Scientist: The target is the bacterial UPF0251 protein A2168_05600, or possibly one domain of it: MPRPRHCRRVARLPEANYYKPRGVPLSVLEEVMLTVDEFEAIRLTDLEGLYQADAAEKMNISRQTLGRILESAHKKIADALVHGKALLIKGGPIEINTEVSENAPPQRFGPGRRGEERGRGRCRRGPRGAGN

The starting binder is a nanobody: QVQLQESGGGLVQAGGSLRLSCTTSGLTFDEYILSWFRQAPGEEREFVGAINVSVELTDYADSVKGRFTISRDNAKNTFYLQMNSLKTEDTAVYYCAARRINYGYRERLRFYWGQGTQVTVSS

Modelled complex:
Amino acid sequence: MPRPRHCRRVARLPEANYYKPRGVPLSVLEEVMLTVDEFEAIRLTDLEGLYQADAAEKMNISRQTLGRILESAHKKIADALVHGKALLIKGGPIEINTEVSENAPPQRFGPGRRGEERGRGRCRRGPRGAGN
Amino acid sequence: QVQLQESGGGLVQAGGSLRLSCTTSGLTFDEYILSWFRQAPGEEREFVGAINVSVELTDYADSVKGRFTISRDNAKNTFYLQMNSLKTEDTAVYYCAARRINYGYRERLRFYWGQGTQVTVSS
């Protein structure tokens, strides 16, 4: 059975999470989901200008994983802009970096009630490995 | 299997109000765009309004803005079209529709349709 991915550290959730083109009726508006870890990777590297190794360290992931996240994020953003799609920022195997904000709520699922399914898409919290 | 069924159509005088219901099965509201369309005799089916529940966004045709409102009741698996200040030009068969939100996959949009309910606005 494959192991769940480790949580990817992000500084905070985005303030705005939905962007759409004007003039496209909602009934036919296509959507792209940019996950919160993809959003964070773009922020750290493309906006803040950190080298990928430094951004990966901040996100508690390997440089290899960051590279894959960025490739996916760039394709999604390009798809949304080129084809006039809505961009929703949501999800991903993330946790909020508590060292950056004492009041930020953690991004994790707690244990379910007895008999409930565990939180699907939940990432593992714990000591850092090679990054993931 | 996704199914949609309209109800609440009928005859109403101009200036009046009517609420249409769309009862659904086989779908989860926050995974779909829920829509209303209408078709008058001899005309093409036209967009009336839609809601994306997951981001709390509504969109309406210019001809109905300010007069029509979409709402939903998740517990009853039903969404509504409240039609106020009705005009004779609003006379049509009204259809509810749903399409799945498709994140990042290159699929054609697939709509599921109700059977339609007649709304007649008399002067």

Where do they meet?

Colleague: Every structure and outcome here is a prediction, with no binding measurements behind it. The site centres on the target's P25 to E30 loop and the strand running on through E31, V32 and M33, along with Y18, L88 and K90. Numbering is sequential along each chain, not by an antibody scheme. The binder's CDR2 gathers around target L26, framework residues F37 and F47 rest against target S27, and CDR3 covers the loop's end and the strand.

Scientist: The first round is S35→H/R99→S/Y103→I/F111→Q, one change in CDR1 and three in CDR3. What happens?

Colleague: The predicted effect is strongly negative, and no reliable pose emerges. In the starting design, R99 hydrogen-bonds to the target backbone at L26, S27 and L29 and forms a salt bridge with target E31. Serine is too short to do the same. Y103 covers the target strand and L88, while F111 and, faintly, S35 touch target S27. Any of these changes could be responsible.

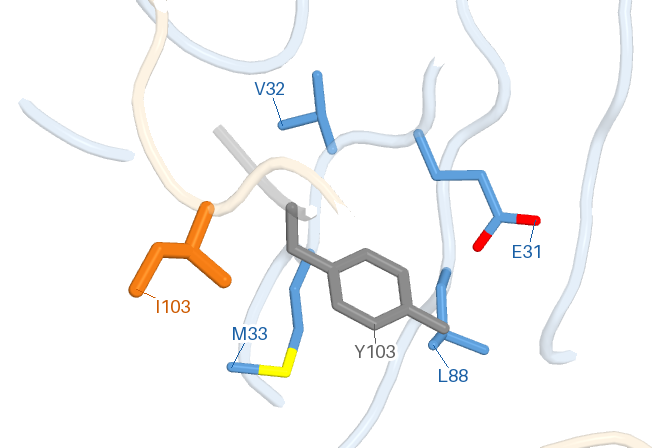
Y103→I is shown with the old side chain gray, the new one orange, and target E31, V32, M33 and L88 blue. Here and below, any dashes link polar atoms that lie close in one sampled model; the description keeps to bonds found in a majority of the models.

Scientist: And S35→F alone?

Colleague: That is expected to be a weaker binder than the start. Serine only grazes target S27, and there may be no room for a ring, though the variant's placement is too uncertain to tell.

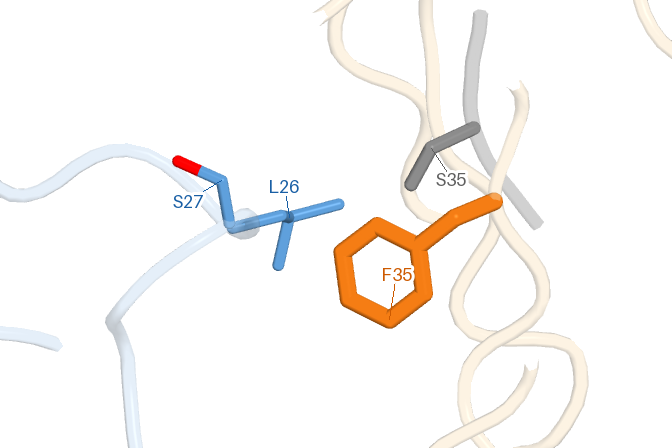
S35→F is shown beside target L26 and S27.

Scientist: What about E56→D/I101→V/Y103→P/R106→D, in CDR2 and CDR3?

Colleague: It is inferior by the score, again without a dependable pose. E56 and R106 have little contact to lose, whereas I101 and Y103 both lie against target E31. Proline removes the aromatic surface and constrains the backbone, which could distort CDR3.

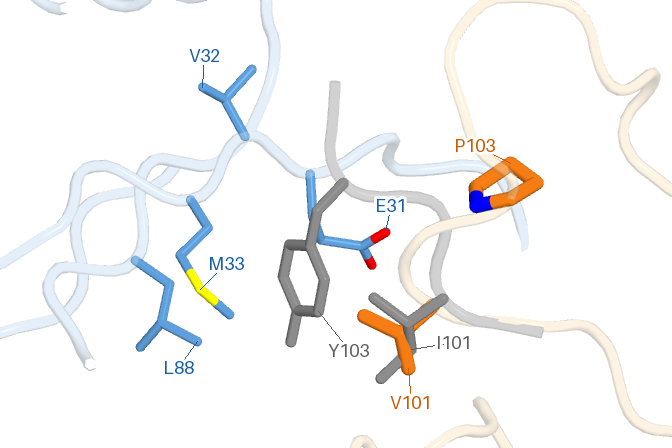
Y103→P/I101→V is overlaid on the earlier pose, with target E31, V32, M33 and L88.

Scientist: How does E107→G in CDR3 fare?

Colleague: The predicted effect is positive, making this the best design so far. Both residues merely brush target E30, so the contacts don't explain it. Removing a negative charge near that glutamate may ease repulsion, or glycine may let the loop relax.

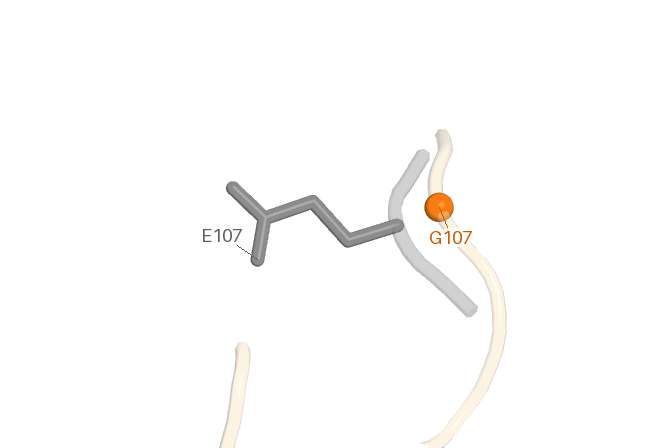
E107→G is shown, with no target residue near enough to draw.

Scientist: Building on that, what does A50→L/V55→I/L57→I/R99→S do?

Colleague: A much weaker binder is expected, with no trustworthy pose. In CDR2, A50, V55 and L57 form a hydrophobic surface against target L26, Y18 and L88. The replacements keep it hydrophobic but alter its shape, while CDR3 loses the arginine that holds the target loop. R99→S is a suspect in two rounds now, though neither isolates it.

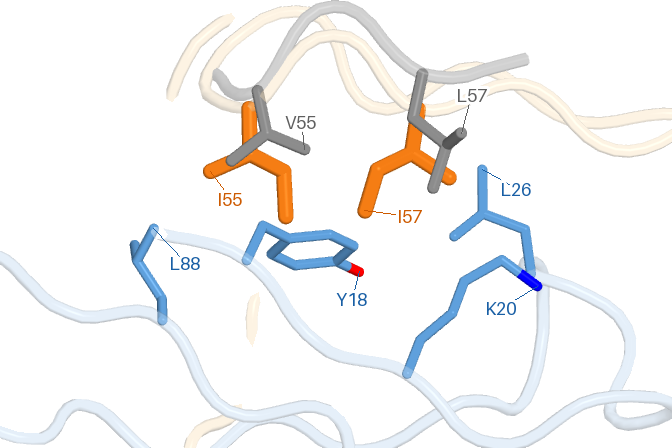
V55→I/L57→I is overlaid on the earlier pose, with target Y18, K20, L26 and L88.

Scientist: And D30→N/A50→L/Y103→S, one change in each CDR?

Colleague: By the score it is far inferior, and it cannot be placed with confidence. D30 has no consistent partner. Adding bulk against target L26 while taking the tyrosine off the target strand may be more than this pose tolerates.

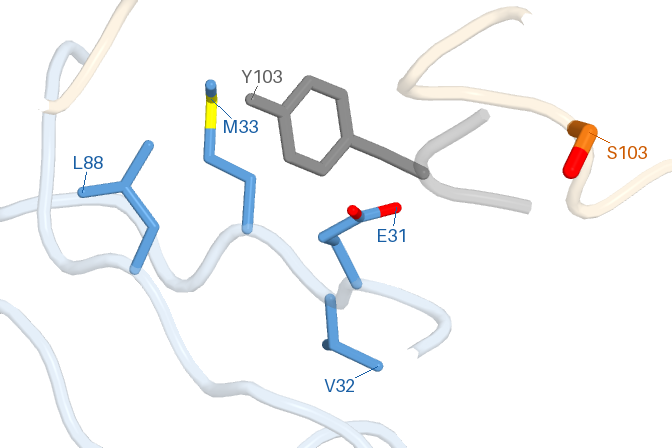
Y103→S is overlaid on the earlier pose, with target E31, V32, M33 and L88.

Scientist: What comes of L109→K in CDR3?

Colleague: Its predicted effect is negative. Leucine sits against target V28, whereas lysine only skims V28, L29 and E30. Packing also disappears between F37 and target S27, R99 and the same serine, and F47 and target P25. This spot seems to prefer a hydrophobic group to a charge, despite the nearby glutamate.

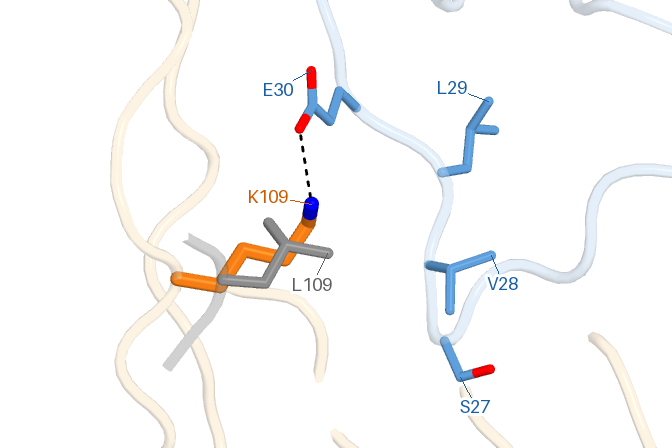
L109→K is shown with target S27, V28, L29 and E30.

Scientist: How about D59→E/I101→V/L109→F?

Colleague: That should be a much weaker binder according to the prediction, and its pose is unresolved. D59 in CDR2 hydrogen-bonds to the backbone of target L26, and glutamate's extra carbon could spoil that geometry. The CDR3 changes, at residues touching target E31 and V28, can't be separated from it.

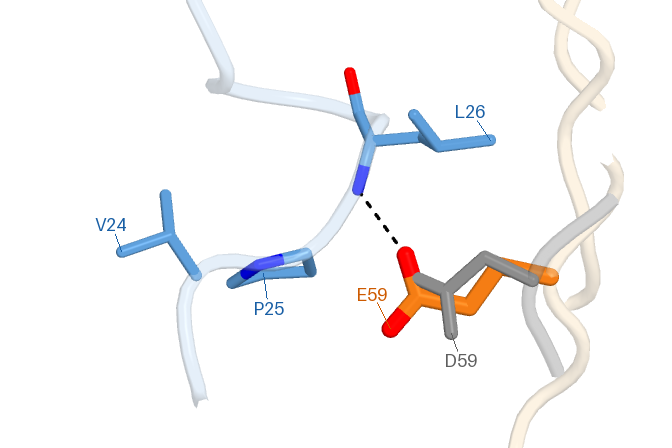
D59→E is shown with target V24, P25 and L26.

Scientist: What does A50→F/Y103→E/Y105→Q give?

Colleague: A strongly negative predicted effect, with no credible pose. Phenylalanine may crowd target L26. Glutamate at 103 would put a negative charge by target E31, and glutamine removes the ring that rests on target D79. The E107→G design remains the one to beat.

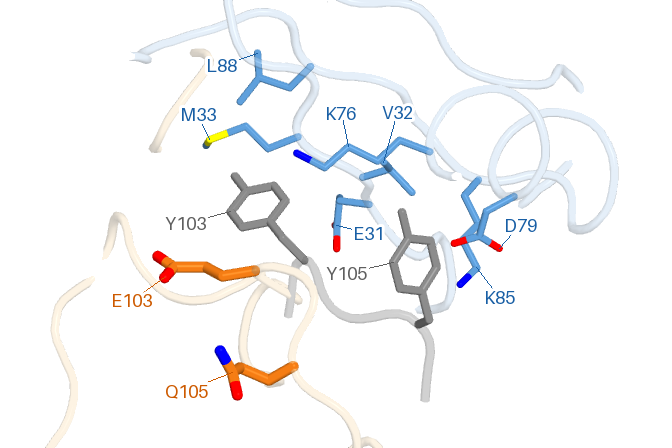
Y103→E/Y105→Q is overlaid on the earlier pose, with target residues including E31, M33, D79 and L88.

Scientist: And A50→I by itself?

Colleague: It comes out inferior by the score. Isoleucine still touches target L26, but the binder shifts. D30 gains a salt bridge and a backbone hydrogen bond with target K90, and I33 moves from target L26 to E31, while F37 and F47 lose their packing against target S27 and P25. Branching so near the backbone may push the framework away.

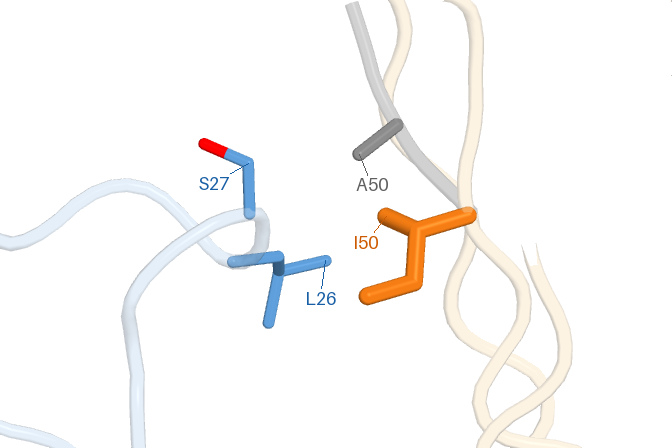
A50→I is shown with target L26 and S27.

Scientist: What about E31→D/N102→G/Y103→S/L109→F, in the binder's CDR1 and CDR3?

Colleague: This is expected to be a stronger binder, and it becomes the best design so far. The pose shifts. Binder D31 forms a salt bridge with target K90, where the glutamate had no steady partner. G102 makes a backbone hydrogen bond to target E31, which asparagine hardly reached, and G107 gains one to target E30. F109 spreads across target V28, L29 and E30, where leucine covered only V28.

Together these apparently outweigh losing the tyrosine's packing and contacts from I33, F37 and F47. Y103→S and L109→F both appeared in losing rounds, so a change's value may depend on its companions.

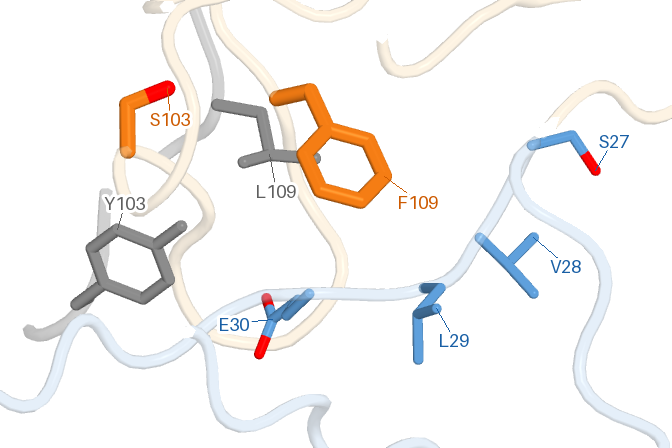
L109→F/Y103→S is shown with the old binder overlaid on the new pose, beside target S27, V28, L29 and E30.

Scientist: From there, how does D30→N/N52→H/I101→V do?

Colleague: It is superior by the score, and all three changes carry forward. In CDR2, N52 only grazed target Y18 and L26. Histidine lies against target Y18 and L88 and hydrogen-bonds to target E31, so its polar ring plausibly suits this mixed patch. V101 keeps target L88 but lets go of E31, and N30 stays peripheral. S103 gains a backbone-to-backbone hydrogen bond with target E31, while R99 loses its salt bridge there. Histidine is a tempting explanation, but it isn't tested alone.

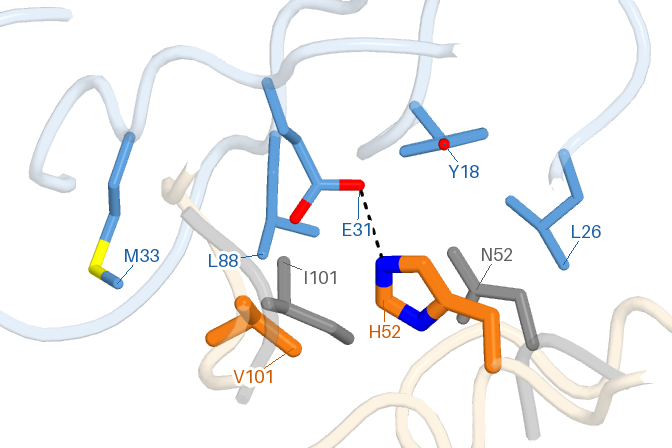
N52→H/I101→V is shown with target Y18, L26, E31, M33 and L88.

Scientist: What happens with A50→L on its own?

Colleague: The predicted effect is positive, so leucine is kept. Alanine reached only target L26, while leucine reaches S27 too, although R99 loses its hydrogen bond to the backbone of target L29. Leucine probably fills spare space. Its earlier losses came alongside other changes and before the pose shifted. Isoleucine was also tried before that shift, so branching need not be the only difference between them.

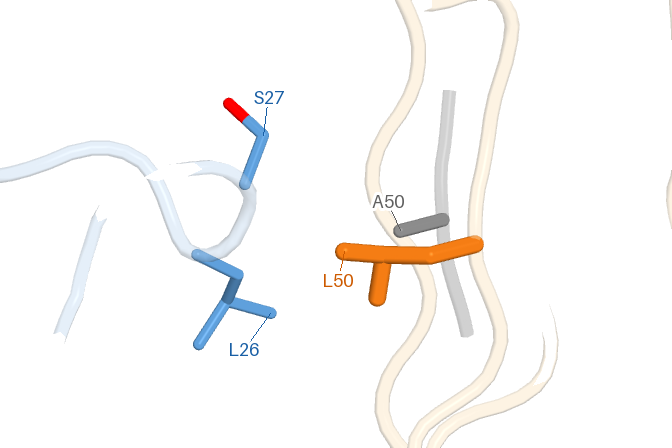
A50→L is shown with target L26 and S27.

Scientist: And D59→Y in CDR2?

Colleague: The expectation is a far weaker binder, lacking any reliable pose. Aspartate both touches target L26 and hydrogen-bonds to its backbone, and a bulky tyrosine is unlikely to reproduce that. This single change suggests the short carboxylate matters, which also fits the round containing D59→E.

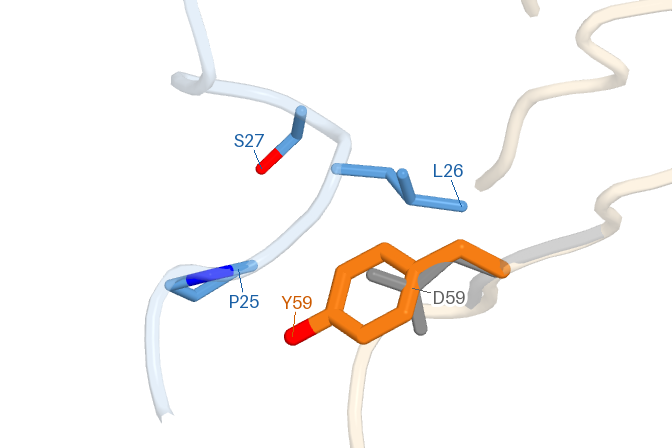
D59→Y is overlaid on the earlier pose, with target P25, L26 and S27.

Scientist: How does S54→I/G102→A/F109→I compare?

Colleague: It is far inferior by the score. Position 54 still touches target K90, and A102 keeps its backbone bond while adding packing against target E31, V32 and M33. But I109 loses the ring's hold on target V28 to E30, and hydrogen bonds vanish from R99, S103 and G107 to target L26, E31 and E30, respectively. The missing ring or the added methyl may unseat CDR3.

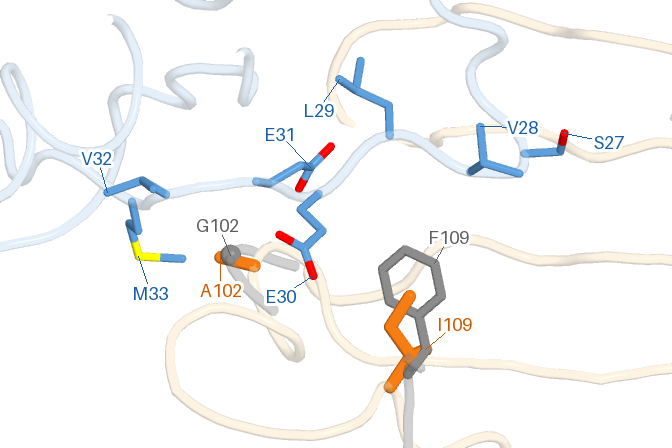
G102→A/F109→I is shown along target S27 to M33.

Scientist: What about D31→Y/L50→H/T58→Q/Y105→R?

Colleague: The predicted effect is large and negative. Y31 lies against target K90 and hydrogen-bonds to the backbone of target E117, but gives up the salt bridge. H50 still touches target L26 and S27, now with a more polar group against the leucine. Positions 58 and 105 remain marginal. L57 also loses target L26, and S103 its bond to target E31. The lost charge pair and poorer hydrophobic packing are both plausible causes.

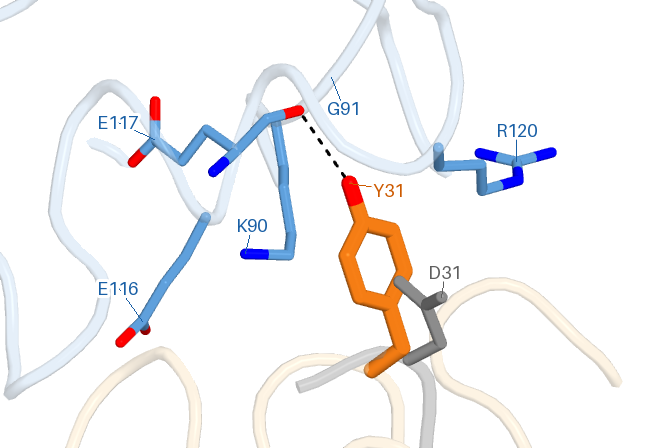
D31→Y is shown with target K90, G91, E116, E117 and R120.

Scientist: Which design is best overall?

Colleague: The one carrying D30→N/E31→D/A50→L/N52→H/I101→V/N102→G/Y103→S/E107→G/L109→F. It has a confidently modelled interface and is expected to be a much stronger binder than the start: QVQLQESGGGLVQAGGSLRLSCTTSGLTFNDYILSWFRQAPGEEREFVGLIHVSVELTDYADSVKGRFTISRDNAKNTFYLQMNSLKTEDTAVYYCAARRVGSGYRGRFRFYWGQGTQVTVSS

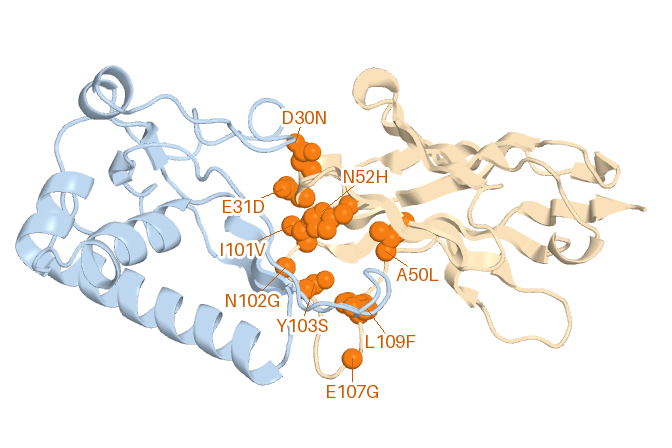
The final complex is shown with the target pale blue, the binder pale orange, and side chains that differ from the start as orange spheres.

Scientist: So what does this target want from a binder?

Colleague: The predictions favor hydrophobic side chains at binder 50, 55 and 57 around target L26 and Y18, with D59 and R99 hydrogen-bonding to the backbone of that leucine. They favor a design with a polar ring at 52 among target Y18, L88 and E31, valine at 101 against target L88, and aspartate at 31 facing target K90. In CDR3, small residues at 102, 103 and 107 offer their backbones to target E31 and E30, while phenylalanine at 109 covers target V28 to E30.

Single changes argue against phenylalanine at 35, tyrosine at 59, lysine at 109 and, in the earlier pose, isoleucine at 50. Shortening R99, putting a ring at 50 and replacing F109 also look unfavorable, though that evidence comes only from combined changes.